# Substitutions in a minibinder against a polyketide cyclase

The target was a polyketide cyclase from Streptosporangiaceae, possibly a single domain of a larger protein.

Target sequence: MPELSTSVTVAAQPDAVWAFLRDFNGVGDWHPAMPSSVIEEGCEPDEVGAVRRYAMPDGTLLRERLTAFSDDDRRYSYAIVETTLPLREGSGTIAVDTAPPGGGATITWSVSFLCPPEAERHLEDFMRNVVFGTGMVVLGARFQ

Starting binder, a 69-residue minibinder: MTKKELKEIIEEELWYLGEYFANADEYPDLLNKLYSIIAEFYKEKDLEKAEKLAEEFKKVAEKLKEALQ

Predicted complex (target, then binder):
Amino acid sequence: MPELSTSVTVAAQPDAVWAFLRDFNGVGDWHPAMPSSVIEEGCEPDEVGAVRRYAMPDGTLLRERLTAFSDDDRRYSYAIVETTLPLREGSGTIAVDTAPPGGGATITWSVSFLCPPEAERHLEDFMRNVVFGTGMVVLGARFQ
Amino acid sequence: MTKKELKEIIEEELWYLGEYFANADEYPDLLNKLYSIIAEFYKEKDLEKAEKLAEEFKKVAEKLKEALQ
Repeated sequence: MPELSTSVTVAAQPDAVWAFLRDFNGVGDWHPAMPSSVIEEGCEPDEVGAVRRYAMPDGTLLRERLTAFSDDDRRYSYAIVETTLPLREGSGTIAVDTAPPGGGATITWSVSFLCPPEAERHLEDFMRNVVFGTGMVVLGARFQ
Repeated sequence: MTKKELKEIIEEELWYLGEYFANADEYPDLLNKLYSIIAEFYKEKDLEKAEKLAEEFKKVAEKLKEALQ
């Protein structure tokens, strides 16, 4: 079961970074690989149980439920509830921590999922190089 | 085109790049060039320059797709 994590340390302060990243429905506003999403059923994007839905350019569907949210801890977690991607039981966490002395904040994005063994390396490479790589580059540039 | 529409071009290329994706880290020069263009695109406020960056992104993405085949 792949478990992947990436992080970037930025000069901006943790509360400023979190104020931007706390919007569960806002990933499409900053991530190069993600379209805009909608929150189903009129929920708030910080309401545990809210579902965000993406329709990707290639017709891929992704619906994810917010499973944990904390402004105090500056993190949220989510889980896949429906997708056309060749994976099962996907989840993730975005977290913002105070960086070590000399920096401002560390942004960490962690994911885990189940997939067929033959697809594992391809999906890991895509997650690392496309999803994490482009996402961290944009967040790093934004918060320098 | 608007900045949002230009972002949609980049987004689409990244998803179609994923269909051919294997061992992209074996082509670090191309991959790092894609990252550099994205960083520059997100900071660029001039639409004409942003459009040129999106066009450059497509060209580099195509080279990476060819290398991955």

The site combined a stretch around target Pro32 and Ala33, a patch around Met56 and Pro57, and a helical face running from Arg121 to Ala141. The binder met it with two helices and their connecting loop. All structures and binding effects here were computed, and none was measured. Each mutant was built on, and compared with, the current lead, initially the starting binder.

## Asp25Asn and Ala39Tyr

Binder Asp25, in the loop, grazed target Asn129, while Ala39, on the second helix, just reached target Val137 and Ala141. With Asp25Asn and Ala39Tyr, the complex was predicted to form less readily, and neither was kept.

Tyr39 lay against those same residues and hydrogen-bonded to target Gln144, but binder Lys7 lost its hydrogen bonds to the target backbone. That distant loss may have outweighed the local gain.

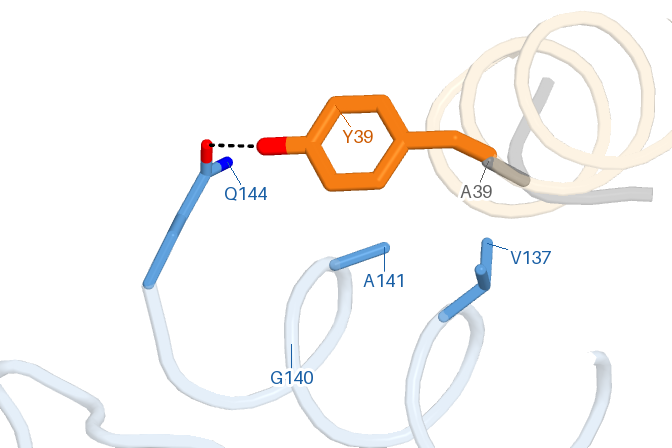
Ala39Tyr beside target Val137, Ala141 and Gln144, with the old side chain gray, the new one orange and target residues blue. In every panel, a dashed line is a polar contact in that particular model; the text goes by what most predictions agree on, which may be fewer bonds.

## Phe21Ala and Lys43Arg

The loop's Phe21 rested against target Asp125, Asn129 and Val130, and Lys43 on the second helix against target Ala141. Introduced together, Phe21Ala and Lys43Arg improved predicted binding, and this mutant became the current lead.

Ala21 contacted target Phe126, binder Ala24 settled against target Asn129, and Arg43 only brushed Ala141. Removing the ring may have let the loop seat better, though neither substitution was tested alone.

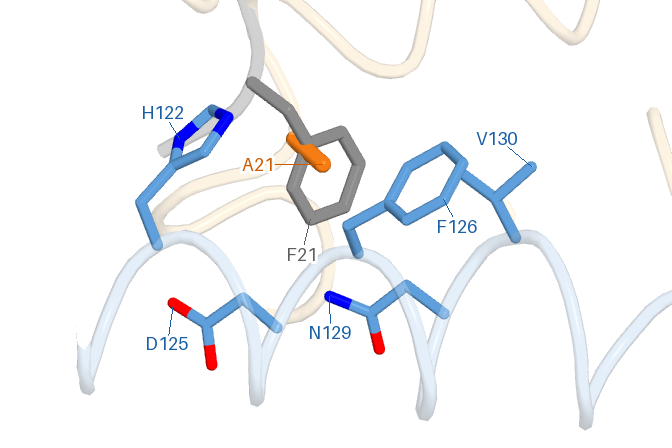
Phe21Ala with target Asp125, Phe126, Asn129 and Val130.

## Gly18Asn and Glu19Met

On the first helix, Gly18 made a backbone hydrogen bond to target His122, which binder Glu19 touched lightly. Gly18Asn with Glu19Met sharply weakened predicted affinity, so the lead stood.

Asn18 met target Phe126 but gave up the His122 bond, Met19 found no lasting partner, and binder Lys7 lost part of its hold. Perhaps a side chain at position 18 crowded this close approach.

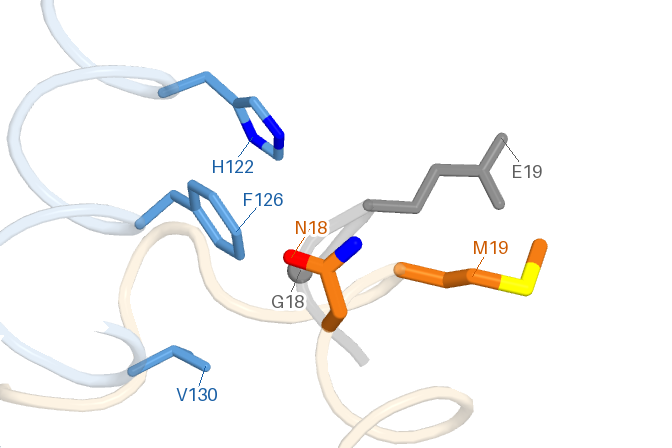
Gly18Asn and Glu19Met near target His122, Phe126 and Val130.

## Ile10Val and Leu14Gln

Also on the first helix, Ile10 skimmed target Pro32, while Leu14 sat among target Pro32, Ala33, Val130 and Thr134. Computed binding strength for the Ile10Val and Leu14Gln mutant was far below the current lead's, and both were dropped.

The mutant could not be placed reliably. I suspected the polar amide in a largely nonpolar hollow, although the valine could have contributed.

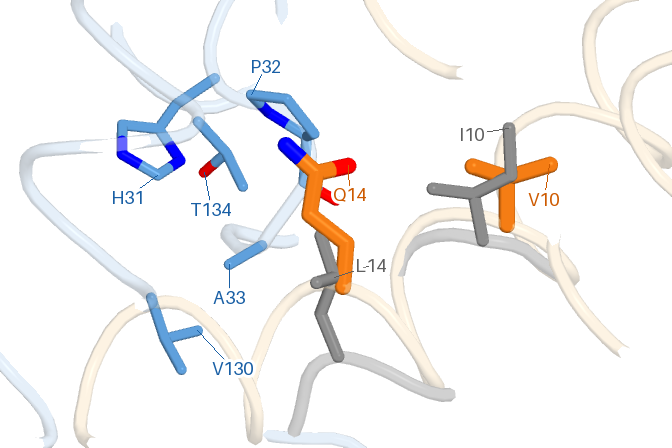
Leu14Gln and Ile10Val overlaid on the earlier design's pose, with target Pro32, Ala33, Val130 and Thr134.

## Ala39Tyr

Ala39, still in slight contact with target Val137 and Ala141, was now changed alone. As I read the prediction, Ala39Tyr was a large loss for binding, and alanine stayed.

The tyrosine again reached target Gln144, and binder Lys7 again lost backbone bonds, here to target Gly28 and His31. The bulky ring probably shifted the binder at the expense of that region.

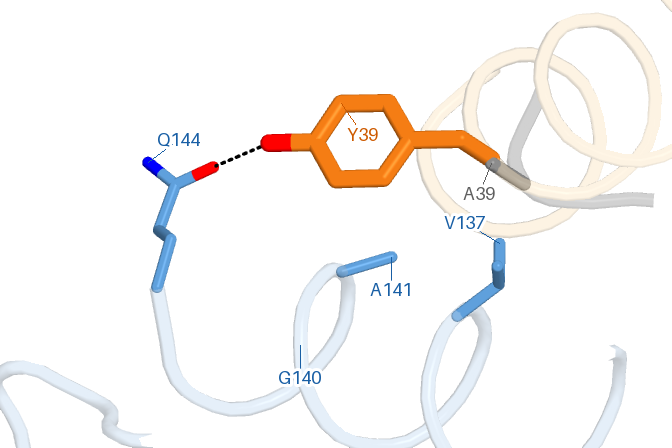
Ala39Tyr with target Val137, Gly140, Ala141 and Gln144.

## Ala24Gln

In the loop, Ala24 lay against target Asn129. Upon the Ala24Gln substitution, the complex was predicted to form much less readily, and the lead was unchanged.

No dependable binding mode emerged, so contacts offered no explanation. A polar side chain may have been costly to bury there.

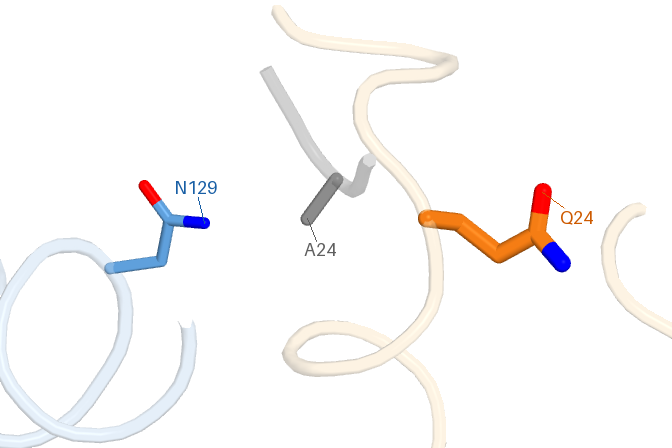
Ala24Gln beside target Asn129.

## Trp15Lys

Trp15, on the first helix, covered target Met56, Pro57 and Phe126. Putting Trp15Lys into this binder severely impaired modelled binding, so tryptophan remained.

The mutant's position on the target was uncertain. A flexible, charged lysine presumably could not replace the broad indole on this hydrophobic patch.

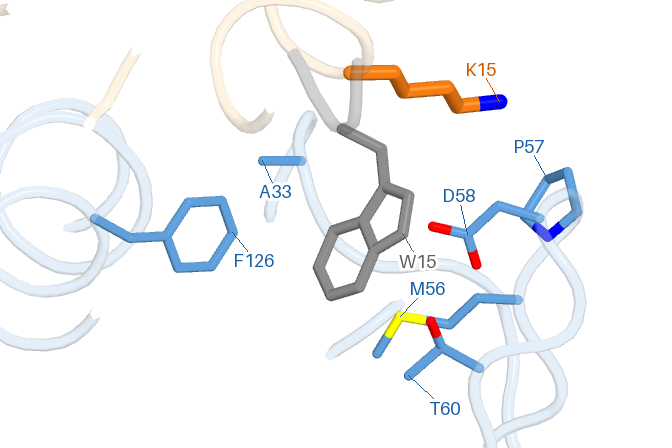
Trp15Lys with target Met56, Pro57, Asp58 and Phe126.

## Glu11Asn and Ala22Gln

Glu11 on the first helix leaned on target Ala33, Pro35 and Pro57, and the loop's Ala22 grazed target His122 and Asp125. Glu11Asn with Ala22Gln left predicted affinity about as it was, and the pair was not adopted.

Asn11 hydrogen-bonded to the backbone of target Pro32 and Ala33, and Gln22 met target Arg121, while binder Lys7 slipped off Pro32. Gains and losses may have cancelled.

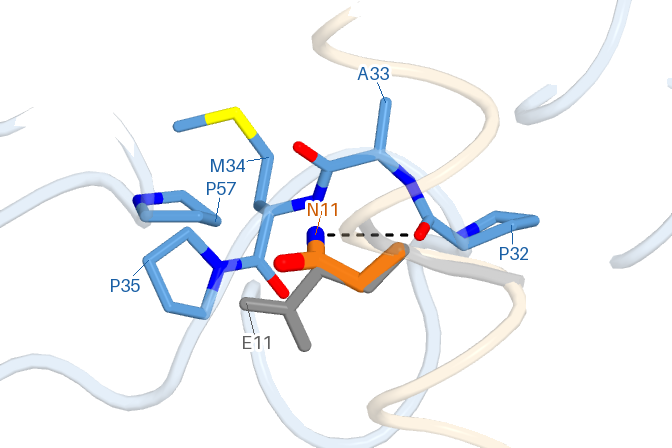
Glu11Asn among target Pro32, Ala33, Pro35 and Pro57.

## Glu11Trp and Gly18Ser

Glu11 still contacted target Ala33, Pro35 and Pro57, and Gly18 held its bond to target His122. Expected binding strength with Glu11Trp and Gly18Ser was lower than for the current lead, which stayed.

Trp11 spread onto target Met34 and Met56, and Ser18 kept the His122 bond while touching target Phe126. Binder Lys7, however, traded its backbone bonds to target Gly28 and His31 for one to Asp29. Either added bulk could have displaced the helix.

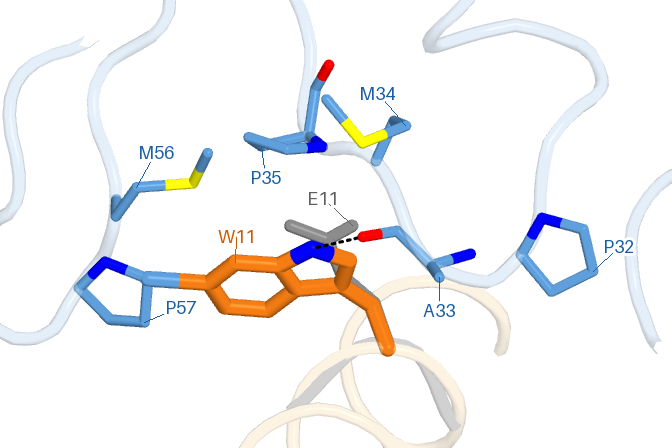
Glu11Trp with target Ala33, Met34, Pro35, Met56 and Pro57.

## Ile10Arg

Ile10 had only a glancing contact with target Pro32. To my eye, the modelling made Ile10Arg a heavy loss for binding, and it was discarded.

No trustworthy placement was found. So light a contact hardly explained this; the isoleucine may have supported the binder's own fold.

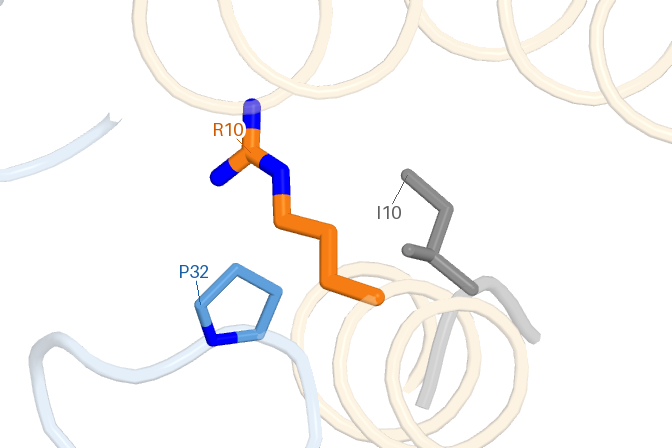
Ile10Arg overlaid on the earlier design's pose, beside target Pro32.

## Ala24Met

Ala24 still rested against target Asn129. With Ala24Met, the complex was predicted to form more readily, and this mutant became the current lead.

Met24 kept that contact and extended to target Val130, while binder Ala21 gained contact with target Asp125. Since the similarly long glutamine had fared badly, nonpolar character probably mattered more than reach alone.

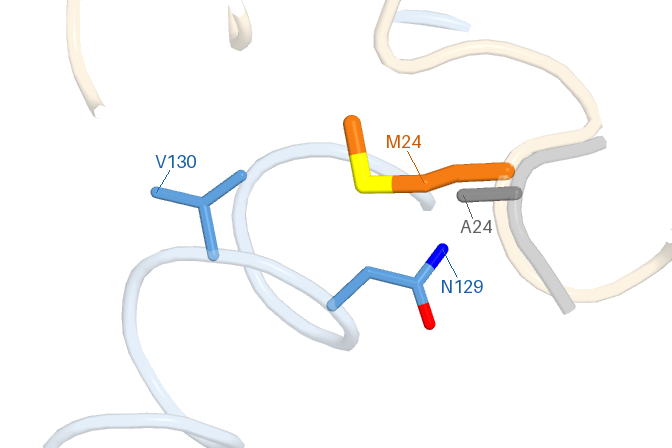
Ala24Met with target Asn129 and Val130.

## Ala22Gly

Ala22 lightly touched target Arg121, His122 and Asp125. Introducing Ala22Gly improved computed binding, and the substitution was carried forward.

Gly22 made backbone hydrogen bonds to target Arg121 and Asp125. The backbones of binder Ala21 and Met24 also bonded to target His122 and Asp125, respectively, although binder Gly18 lost its His122 bond. Glycine's conformational freedom likely let the loop fit the target helix more closely than alanine or glutamine allowed.

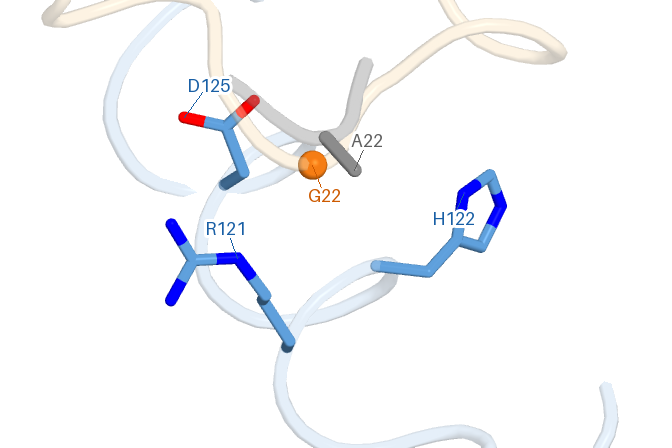
Ala22Gly with target Arg121, His122 and Asp125.

## Ile38His

Ile38, on the second helix, sat against target Pro32 and Thr134. Ile38His greatly weakened predicted affinity and was set aside.

His38 kept Pro32 but exchanged Thr134 for target Val138, and binder Lys7 lost its hold on target His31, Pro32 and Met34. A flat, polar ring was probably a poor fit for space that a branched hydrocarbon had filled.

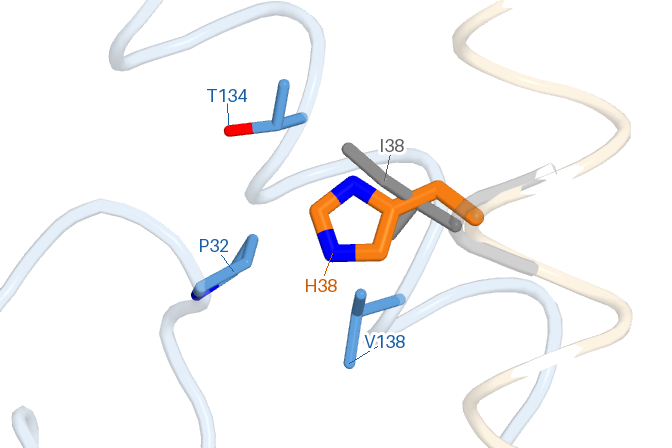
Ile38His with target Pro32, Thr134 and Val138.

## Lys7Gln and Tyr42Arg

Lys7 on the first helix hydrogen-bonded to the backbone of target Gly28, His31 and Met34, while Tyr42 on the second lay against target Trp30, Pro32 and Val138. Modelled binding strength for the Lys7Gln and Tyr42Arg mutant fell far short of the current lead's, and neither was retained.

Gln7 made no persistent contact. Arg42 bonded to the backbone of target Asp29 and His31 but left Trp30. Losing either the lysine's amino group, well suited to backbone carbonyls, or the aromatic ring could have been responsible.

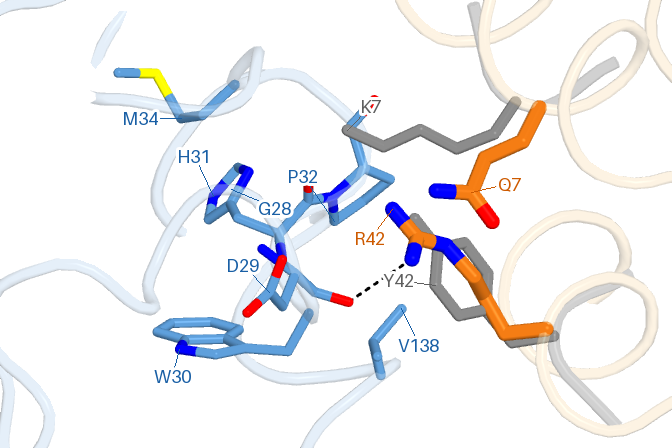
Tyr42Arg and Lys7Gln with target Gly28, Asp29, Trp30, His31, Pro32, Met34 and Val138.

## Tyr35Trp

Tyr35, on the second helix, hydrogen-bonded to the backbone of target Asn129 and lay along Gly133, Thr134 and Val137. I read Tyr35Trp as a large predicted loss for binding, and tyrosine stayed.

Trp35 kept Thr134 and Val137 but lost the hydrogen bond and Gly133, and binder Leu31 parted from target Asn129. The larger ring, lacking the hydroxyl, apparently could not lie as closely along the helix.

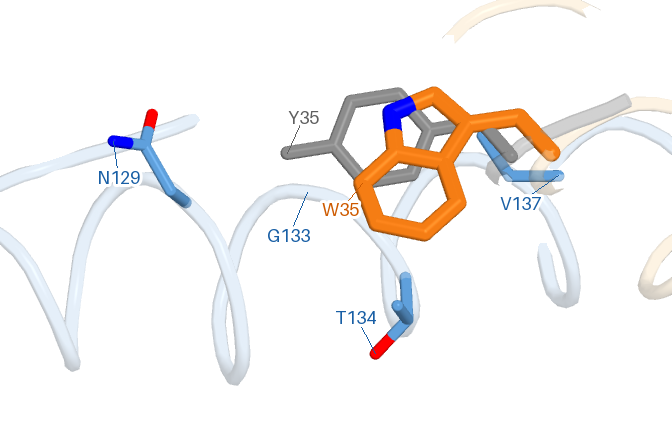
Tyr35Trp with target Asn129, Gly133, Thr134 and Val137.

## Leu14Ile and Tyr42Phe

Leu14 contacted target Pro32, Ala33, Val130 and Thr134, and Tyr42 contacted target Trp30, Pro32 and Val138. With Leu14Ile and Tyr42Phe, the complex was predicted to form about as readily, and the lead was kept.

Ile14 retained only Pro32 and Ala33, whereas Phe42 preserved the tyrosine's contacts. Keeping nonpolar side chains at both positions seemed sufficient, with the hydroxyl apparently dispensable.

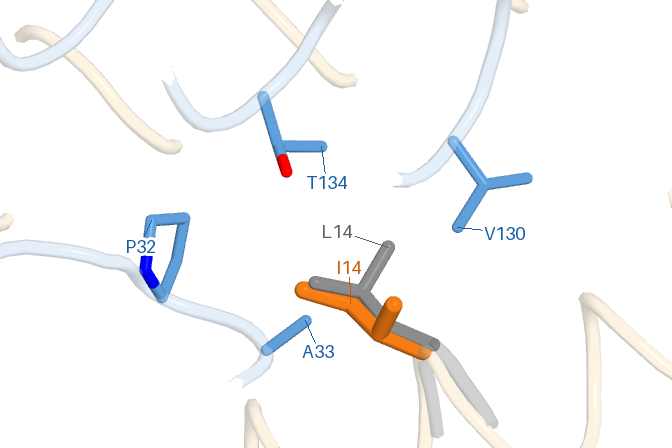
Leu14Ile with target Pro32, Ala33, Val130 and Thr134.

## The final design and what the target favored

The best design carried Phe21Ala, Ala22Gly, Ala24Met and Lys43Arg. Its predicted binding was far better than the starting binder's, and its interface was modelled with confidence.

Final sequence: MTKKELKEIIEEELWYLGEYAGNMDEYPDLLNKLYSIIAEFYREKDLEKAEKLAEEFKKVAEKLKEALQ

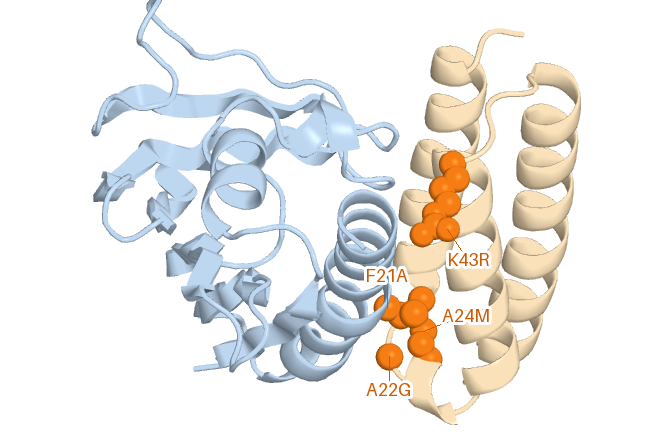
The whole final complex, with the target pale blue, the binder pale orange and side chains that differ from the start as orange spheres.

On the binder's first helix, the predictions favored lysine at position 7 for the target backbone around His31, an aliphatic residue at 14 against target Pro32, and tryptophan at 15 over target Met56, Pro57 and Phe126. On the second, they favored tyrosine at 35, isoleucine at 38 and an aromatic ring at 42. In the loop, they favored glycine at 22, freeing the backbone to bond with target Arg121 and Asp125, and methionine at 24, reaching target Val130. Alanine at 21 was supported only together with Arg43.

The predictions argued against arginine at binder position 10, lysine at 15, glutamine at 24, tryptophan at 35, histidine at 38 and tyrosine at 39. Paired substitutions also cautioned against polarity at 14 and any side chain at 18. New local contacts were repeatedly a poor bargain when they came with a loosening of binder Lys7.